Q: What is the starting design, and how does it sit? It is a 66-residue minibinder against an NTF2-related export protein from Euthyneura.

Target: MLAEDIKAKSFQATIAAGEFSKLYFETFDKRRQAIIKMYQEKATLVWNGHYVSGADEIMKFFDKLPQSEYTVEGMDTQPILADTVSKGINSIIVTVFGKVKFKESEKKVPESKVFAQTFILSAHDNKWKIDSDNMRFMD

Starting binder: SITIFVFAETEEDNKEFRIRIFRPFVDGYKQGYLTLDNLRELKEMAEEDPDYRQFLPEIEELLAEA

The predicted pose of the binder on its target:
């Protein structure tokens, strides 16, 4: 791959990841029912070690979670440059970390949990969608 | 190629989002992160999408200088 192609892919990844993370966590917190639109039909989720396959099943899983308040504290991204891995599809990996509060009870003050989450985004029909999502509480 | 991530829940939200994300790509060409072919892709996008039309004069000026 030419050096100028790598530079352009890296720049694109930086822009895409920044806007993706803003949209993703706002949607998850405030418009959770719309989050399914950000996932590829056959996307996978690993949530604290629990495997979920397919956008429909992922949405059912998220529907069971309490209302959330995410705070992103950091993010890293890079393009997936190996064609044998990306299969010629424009793909990026986005790693996000920060804190989240889940409102599980009216009588309990929600505790802030440290999380780490990794997405693989790929361009499908000129739109970025999530192919893979791996989320874990760190504490 | 260049891909702009779109979340299409509403037309108004999508419009603001598209405009916000398009500007950095035009600037990226000026700063040397993107190629002349990428600038031509941006031109085509600006010609086809009314939300990006405002960027077309700037893109055409940049192409003329190339």
């Amino acid at each position: 791959m030419l050096a100028e192609d790598i530079k352009a892919k890296s720049f694109q990844a930086t822009i895409a990841a920044g806007e993706f993370s803003k949209l993703y966590f706002e949607t998850f917190d405030k418009r959770r029912q719309a989050i399914i639109k950000m996932y590829q039909e056959k996307a996978t989720l690993v949530w604290n070690g629990h495997y979920v396959s397919g956008a429909d099943e992922i949405m059912k899983f998220f529907d069971k979670l309490p209302q959330s308040e995410y705070t992103v504290e950091g993010m890293d991204t890079q393009p997936i440059l190996a064609d044998t891995v990306s299969k010629g599809i424009n793909s990026i990996i986005v790693t996000v970390f920060g804190k989240v509060k889940f409102k599980e009870s009216e009588k309990k003050v929600p505790e802030s949990k440290v999380f780490a989450q990794t997405f693989i985004l790929s361009a499908h029909d000129n739109k970025w969608k999530i192919d893979s999502d791996n989320m874990r509480f760190m504490d | 190629s260049i891909t702009i991530f779109v979340f299409a829940e509403t037309e108004e939200d999508n419009k603001e989002f598209r405009i916000r994300i398009f500007r950095p790509f035009v600037d990226g060409y000026k700063q040397g992160y993107l190629t002349l072919d990428n600038l031509r892709e941006l031109k085509e996008m600006a010609e086809e999408d009314p939300d990006y039309r405002q960027f077309l004069p700037e893109i055409e000026e940049l192409l003329a200088e190339a």

A: The binder's opening loop lays T3, F5 and F7 across a patch that includes target F20, L23, M38 and W128. Its first helix sets F25 against target Q12 and I15, while R20 forms a salt bridge with target E19. Further along, binder Y33 and L34 cover target F11. All structures and effects on binding here are computed, reflecting a prediction model's judgment of the interface rather than measurement.

Q: What does the first round, T to A at position 3, do?

A: It scores level with the start, which remains the template, the best design so far. Alanine keeps the backbone hydrogen bond to target Q12 but gives up threonine's contacts with target A123, N126 and W128, so those seem dispensable.

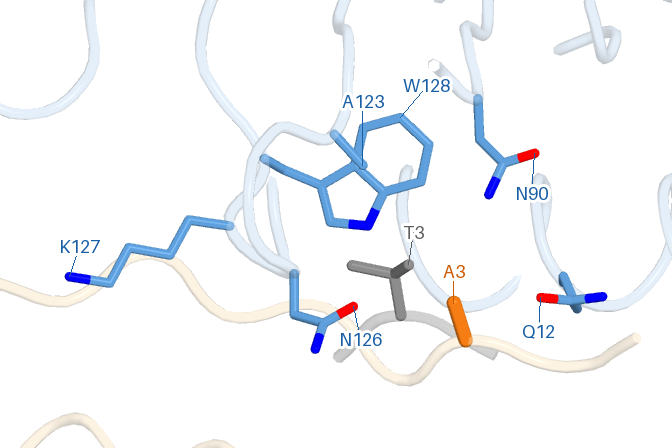
T to A at position 3 near target Q12 and W128, with the old side chain gray, the new one orange and target residues blue. Throughout, dashed lines are the polar contacts of just the one model drawn; a bond that most other predictions lack is treated as absent in the text.

Q: And T to R at position 3, with F to K at position 25?

A: The pair scores far below the template. The binder cannot be placed reliably, leaving no new contacts to interpret. Charged lysine may suit the surface around target I15 poorly, but either mutation could be responsible.

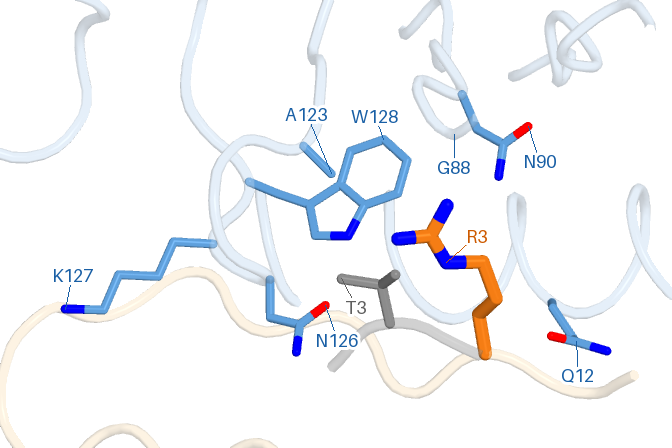
T to R at position 3, with target Q12, N126 and W128.

Q: How about V to I at position 6?

A: It outperforms the template in silico and replaces it. Valine has no consistent partner, and the larger isoleucine only grazes target W128, so the contacts hardly explain the gain.

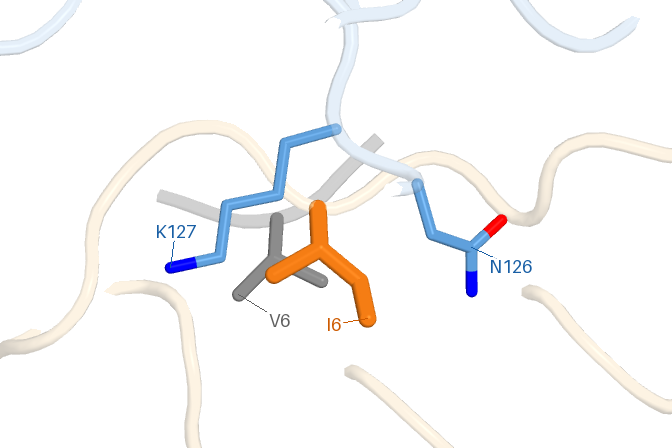
V to I at position 6, beside target N126 and K127.

Q: What comes of I to T at position 21, plus Y to I at position 33?

A: Together they underperform the template in silico. Binder T21 still meets target E19 and adds I15, while binder I33 keeps target F11 but loses K7. This round cannot separate their effects.

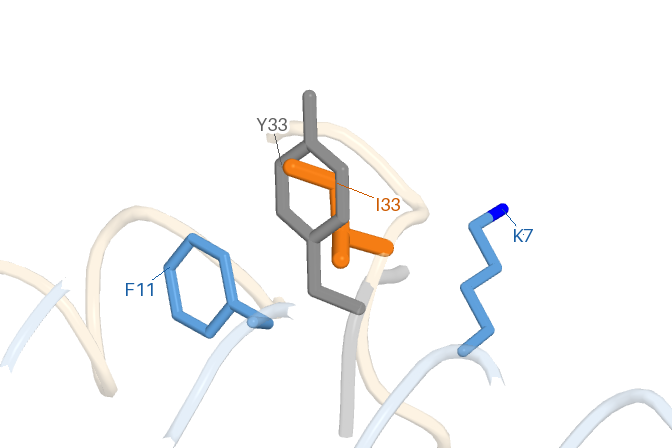
Y to I at position 33, with target K7 and F11.

Q: And Y to H at position 33?

A: That scores below the template. Histidine stays against target F11 but loses K7, suggesting that its smaller ring cannot span both as tyrosine does.

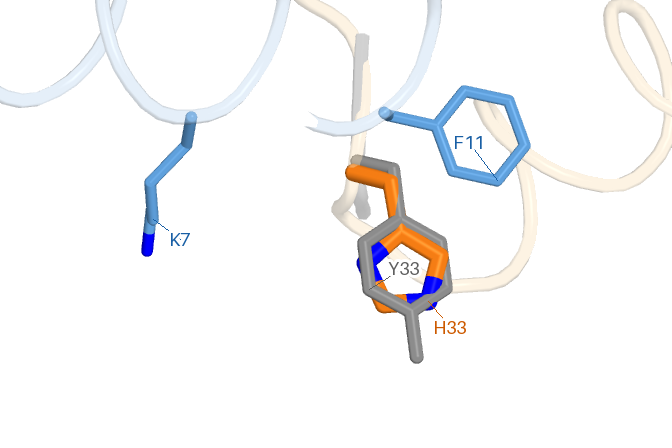
Y to H at position 33, with target K7 and F11.

Q: What happens with F to P at position 7?

A: The result is about even, and the template stays. Proline trades target M38 for L23. Binder I6 and A8 gain backbone hydrogen bonds with target W128, while binder T3 loses its packing, so gains and losses may cancel.

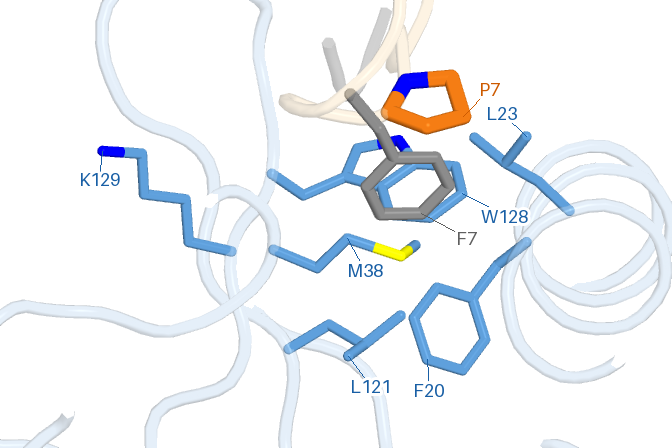
F to P at position 7, near target L23, M38 and W128.

Q: How does P to Q at position 24 fare?

A: It scores above the template and is carried forward. Glutamine keeps proline's contact with target I15 and adds a hydrogen bond to target E19, which proline cannot donate. That plausibly helps, though the opening loop also shifts: binder I6 gains a backbone hydrogen bond with target N126, and binder T3 loses its bond to target Q12.

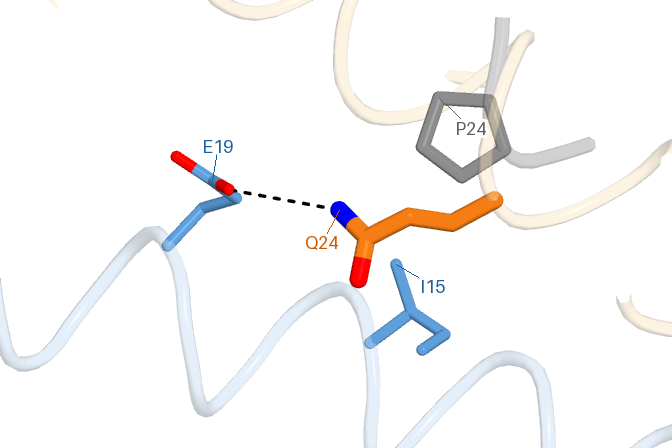
P to Q at position 24, with target I15 and E19.

Q: What about F to W at position 5, with D to E at position 13?

A: This pair outperforms the template in silico, and both mutations are kept. Binder F5 lies against target N90, A123, N126 and W128, whereas W5 meets A16, I92 and W128, a more hydrophobic set that may suit its broad ring. Binder E13 brushes target R31, where D13 has no lasting contact. Neither mutation can take the credit alone.

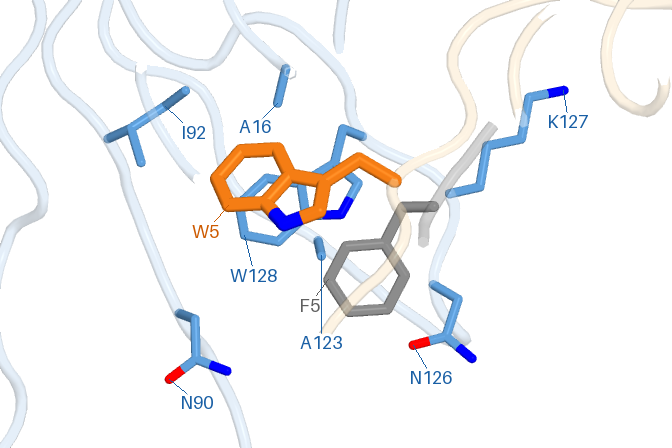
F to W at position 5, among target A16, I92 and W128.

Q: And Y to L at position 33?

A: Leucine scores below the new template. It retains target F11 and loses K7, as histidine and isoleucine do, so tyrosine's reach probably matters. A new salt bridge from binder E13 to target R31 apparently does not compensate.

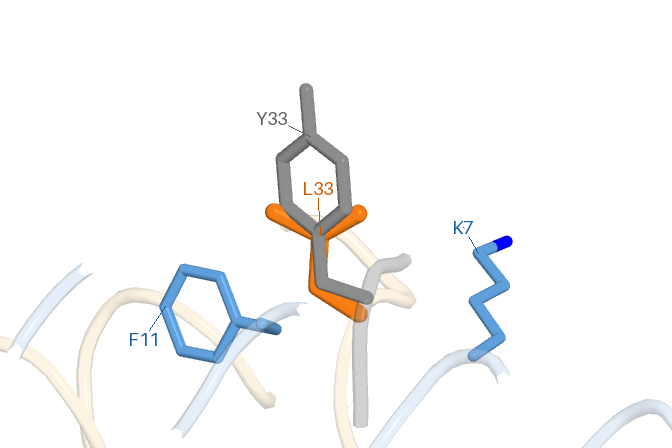
Y to L at position 33, with target K7 and F11.

Q: What does F to I at position 25 do?

A: It underperforms in silico by a wide margin. Phenylalanine rests on target F11, Q12 and I15, while isoleucine only skims F11 and Q12. The smaller, branched side chain seems unable to cover this face of the target helix. Binder I6 also loses its backbone bond to target N126.

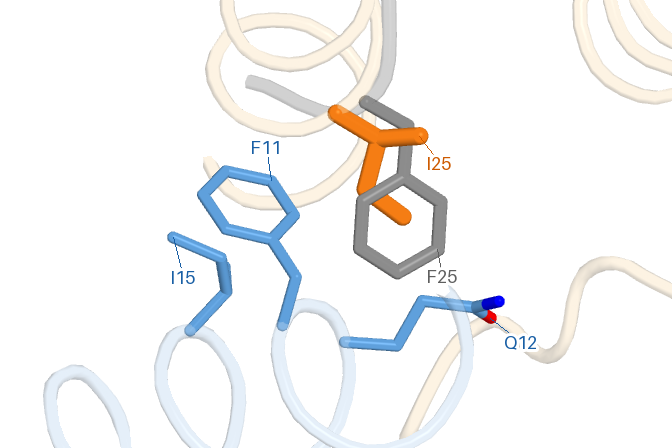
F to I at position 25, facing target F11, Q12 and I15.

Q: How about I to N at position 2?

A: That falls below the template. Light contact with target Q12 gives way to light contact with N126 and W128, and binder I6 loses its backbone bond to target N126. The polar residue may unsettle the loop, though such faint contacts are weak evidence.

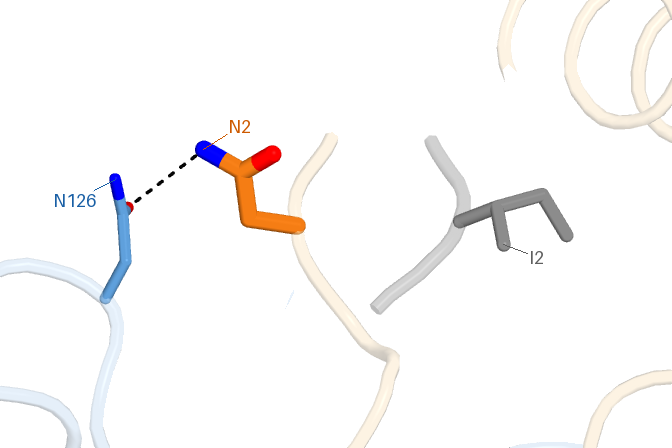
I to N at position 2 near target N126, with the old binder laid onto the new pose.

Q: And I to W at position 6?

A: Tryptophan underperforms the template in silico. It keeps the contact with target K127 and the backbone bond to W128, but loses the one to N126. Its bulk may hinder close pairing of the two backbones.

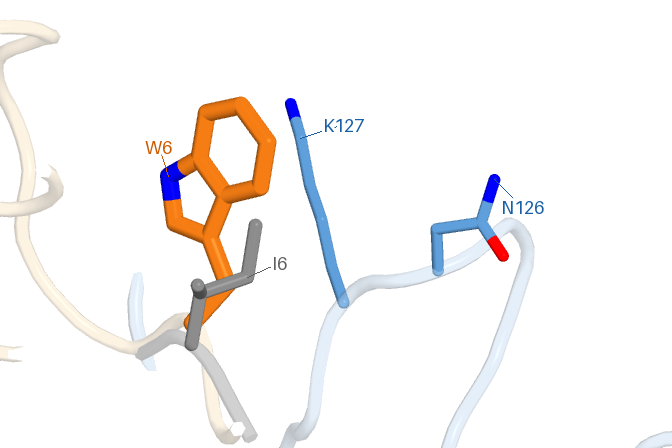
I to W at position 6, beside target N126 and K127.

Q: What does F to P at position 7 do on the current template?

A: Here it scores below the template. Binder F7 now nestles against target A16, E19, F20 and W128, whereas proline reaches only L23, and binder W5 loses target A16. The same mutation is neutral on the earlier template, probably because phenylalanine contributes less there.

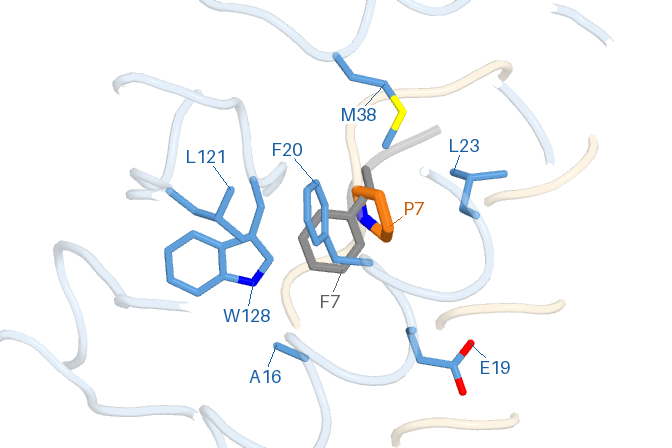
F to P at position 7, with target A16, E19, F20, L23 and W128.

Q: And F to L at position 7?

A: In silico, it underperforms too. Leucine holds on to target W128 but loses A16, E19 and F20, suggesting that hydrophobicity alone cannot replace the ring's breadth.

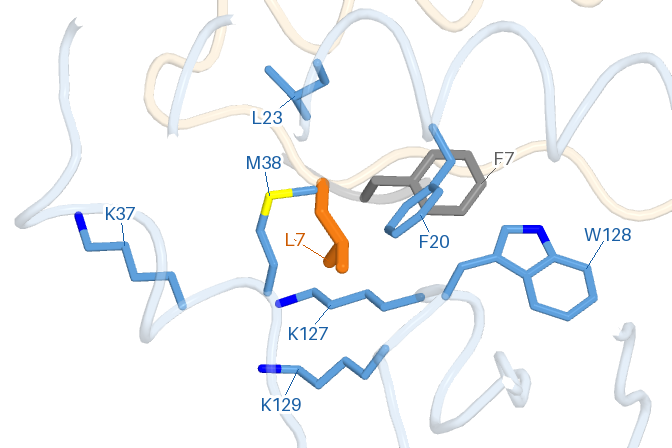
F to L at position 7, near target F20, L23 and W128.

Q: What about W to V at position 5, with Y to W at position 33?

A: This round scores far below the template. Binder V5 leaves target A16 and I92 for A123, N126 and K127, keeping W128. Binder W33 preserves contact with target K7 and F11. The contacts point toward position 5, but neither mutation is isolated.

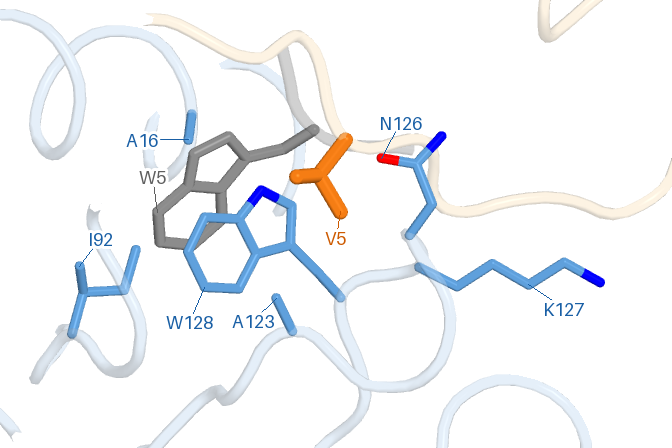
W to V at position 5, among target A16, I92, A123 and W128.

Q: How does I to S at position 2 fare?

A: It underperforms heavily in silico. Serine loses isoleucine's glancing contact with target Q12, and the backbone bond from binder I6 to target N126 goes again. Both polar replacements do poorly, but the contacts do not explain a drop this large.

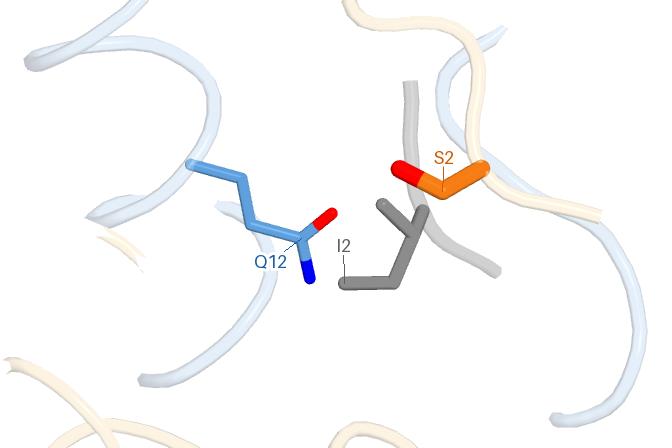
I to S at position 2 near target Q12, with the old binder laid onto the new pose.

Q: Which design ranks highest overall?

A: The one carrying V to I at position 6, P to Q at position 24, F to W at position 5 and D to E at position 13. It scores far above the start, with a confidently predicted interface.

Final binder: SITIWIFAETEEENKEFRIRIFRQFVDGYKQGYLTLDNLRELKEMAEEDPDYRQFLPEIEELLAEA

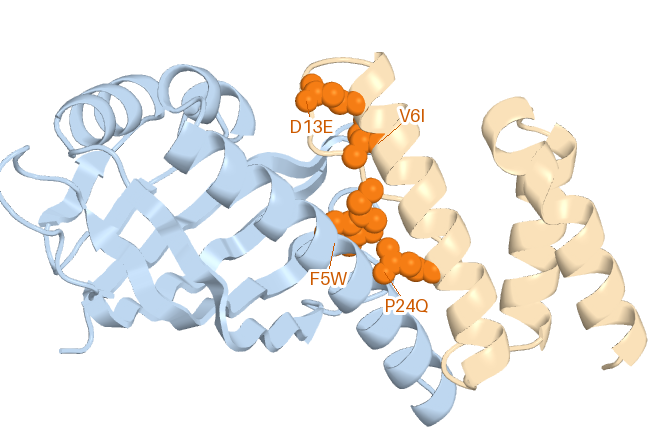
The whole final complex, with the target pale blue, the binder pale orange and side chains that differ from the start as orange spheres.

Q: So what does this target want from a binder?

A: The predictions favor broad aromatic side chains in two regions. Binder W5 and F7 cover the patch around target A16 and W128, although W5 is supported only by paired mutations. Binder F25 and Y33 line the target helix bearing K7, F11 and I15. They also favor isoleucine at binder position 6, whose backbone pairs with target N126 and W128, and a hydrogen bond donor at position 24, joining binder R20 at target E19.

Binder position 3 tolerates alanine on the starting design. The predictions argue against smaller side chains at binder positions 25 and 33, or at 7 once its ring is well seated, against tryptophan at 6, and against small polar residues at 2, however little I2 seems to touch.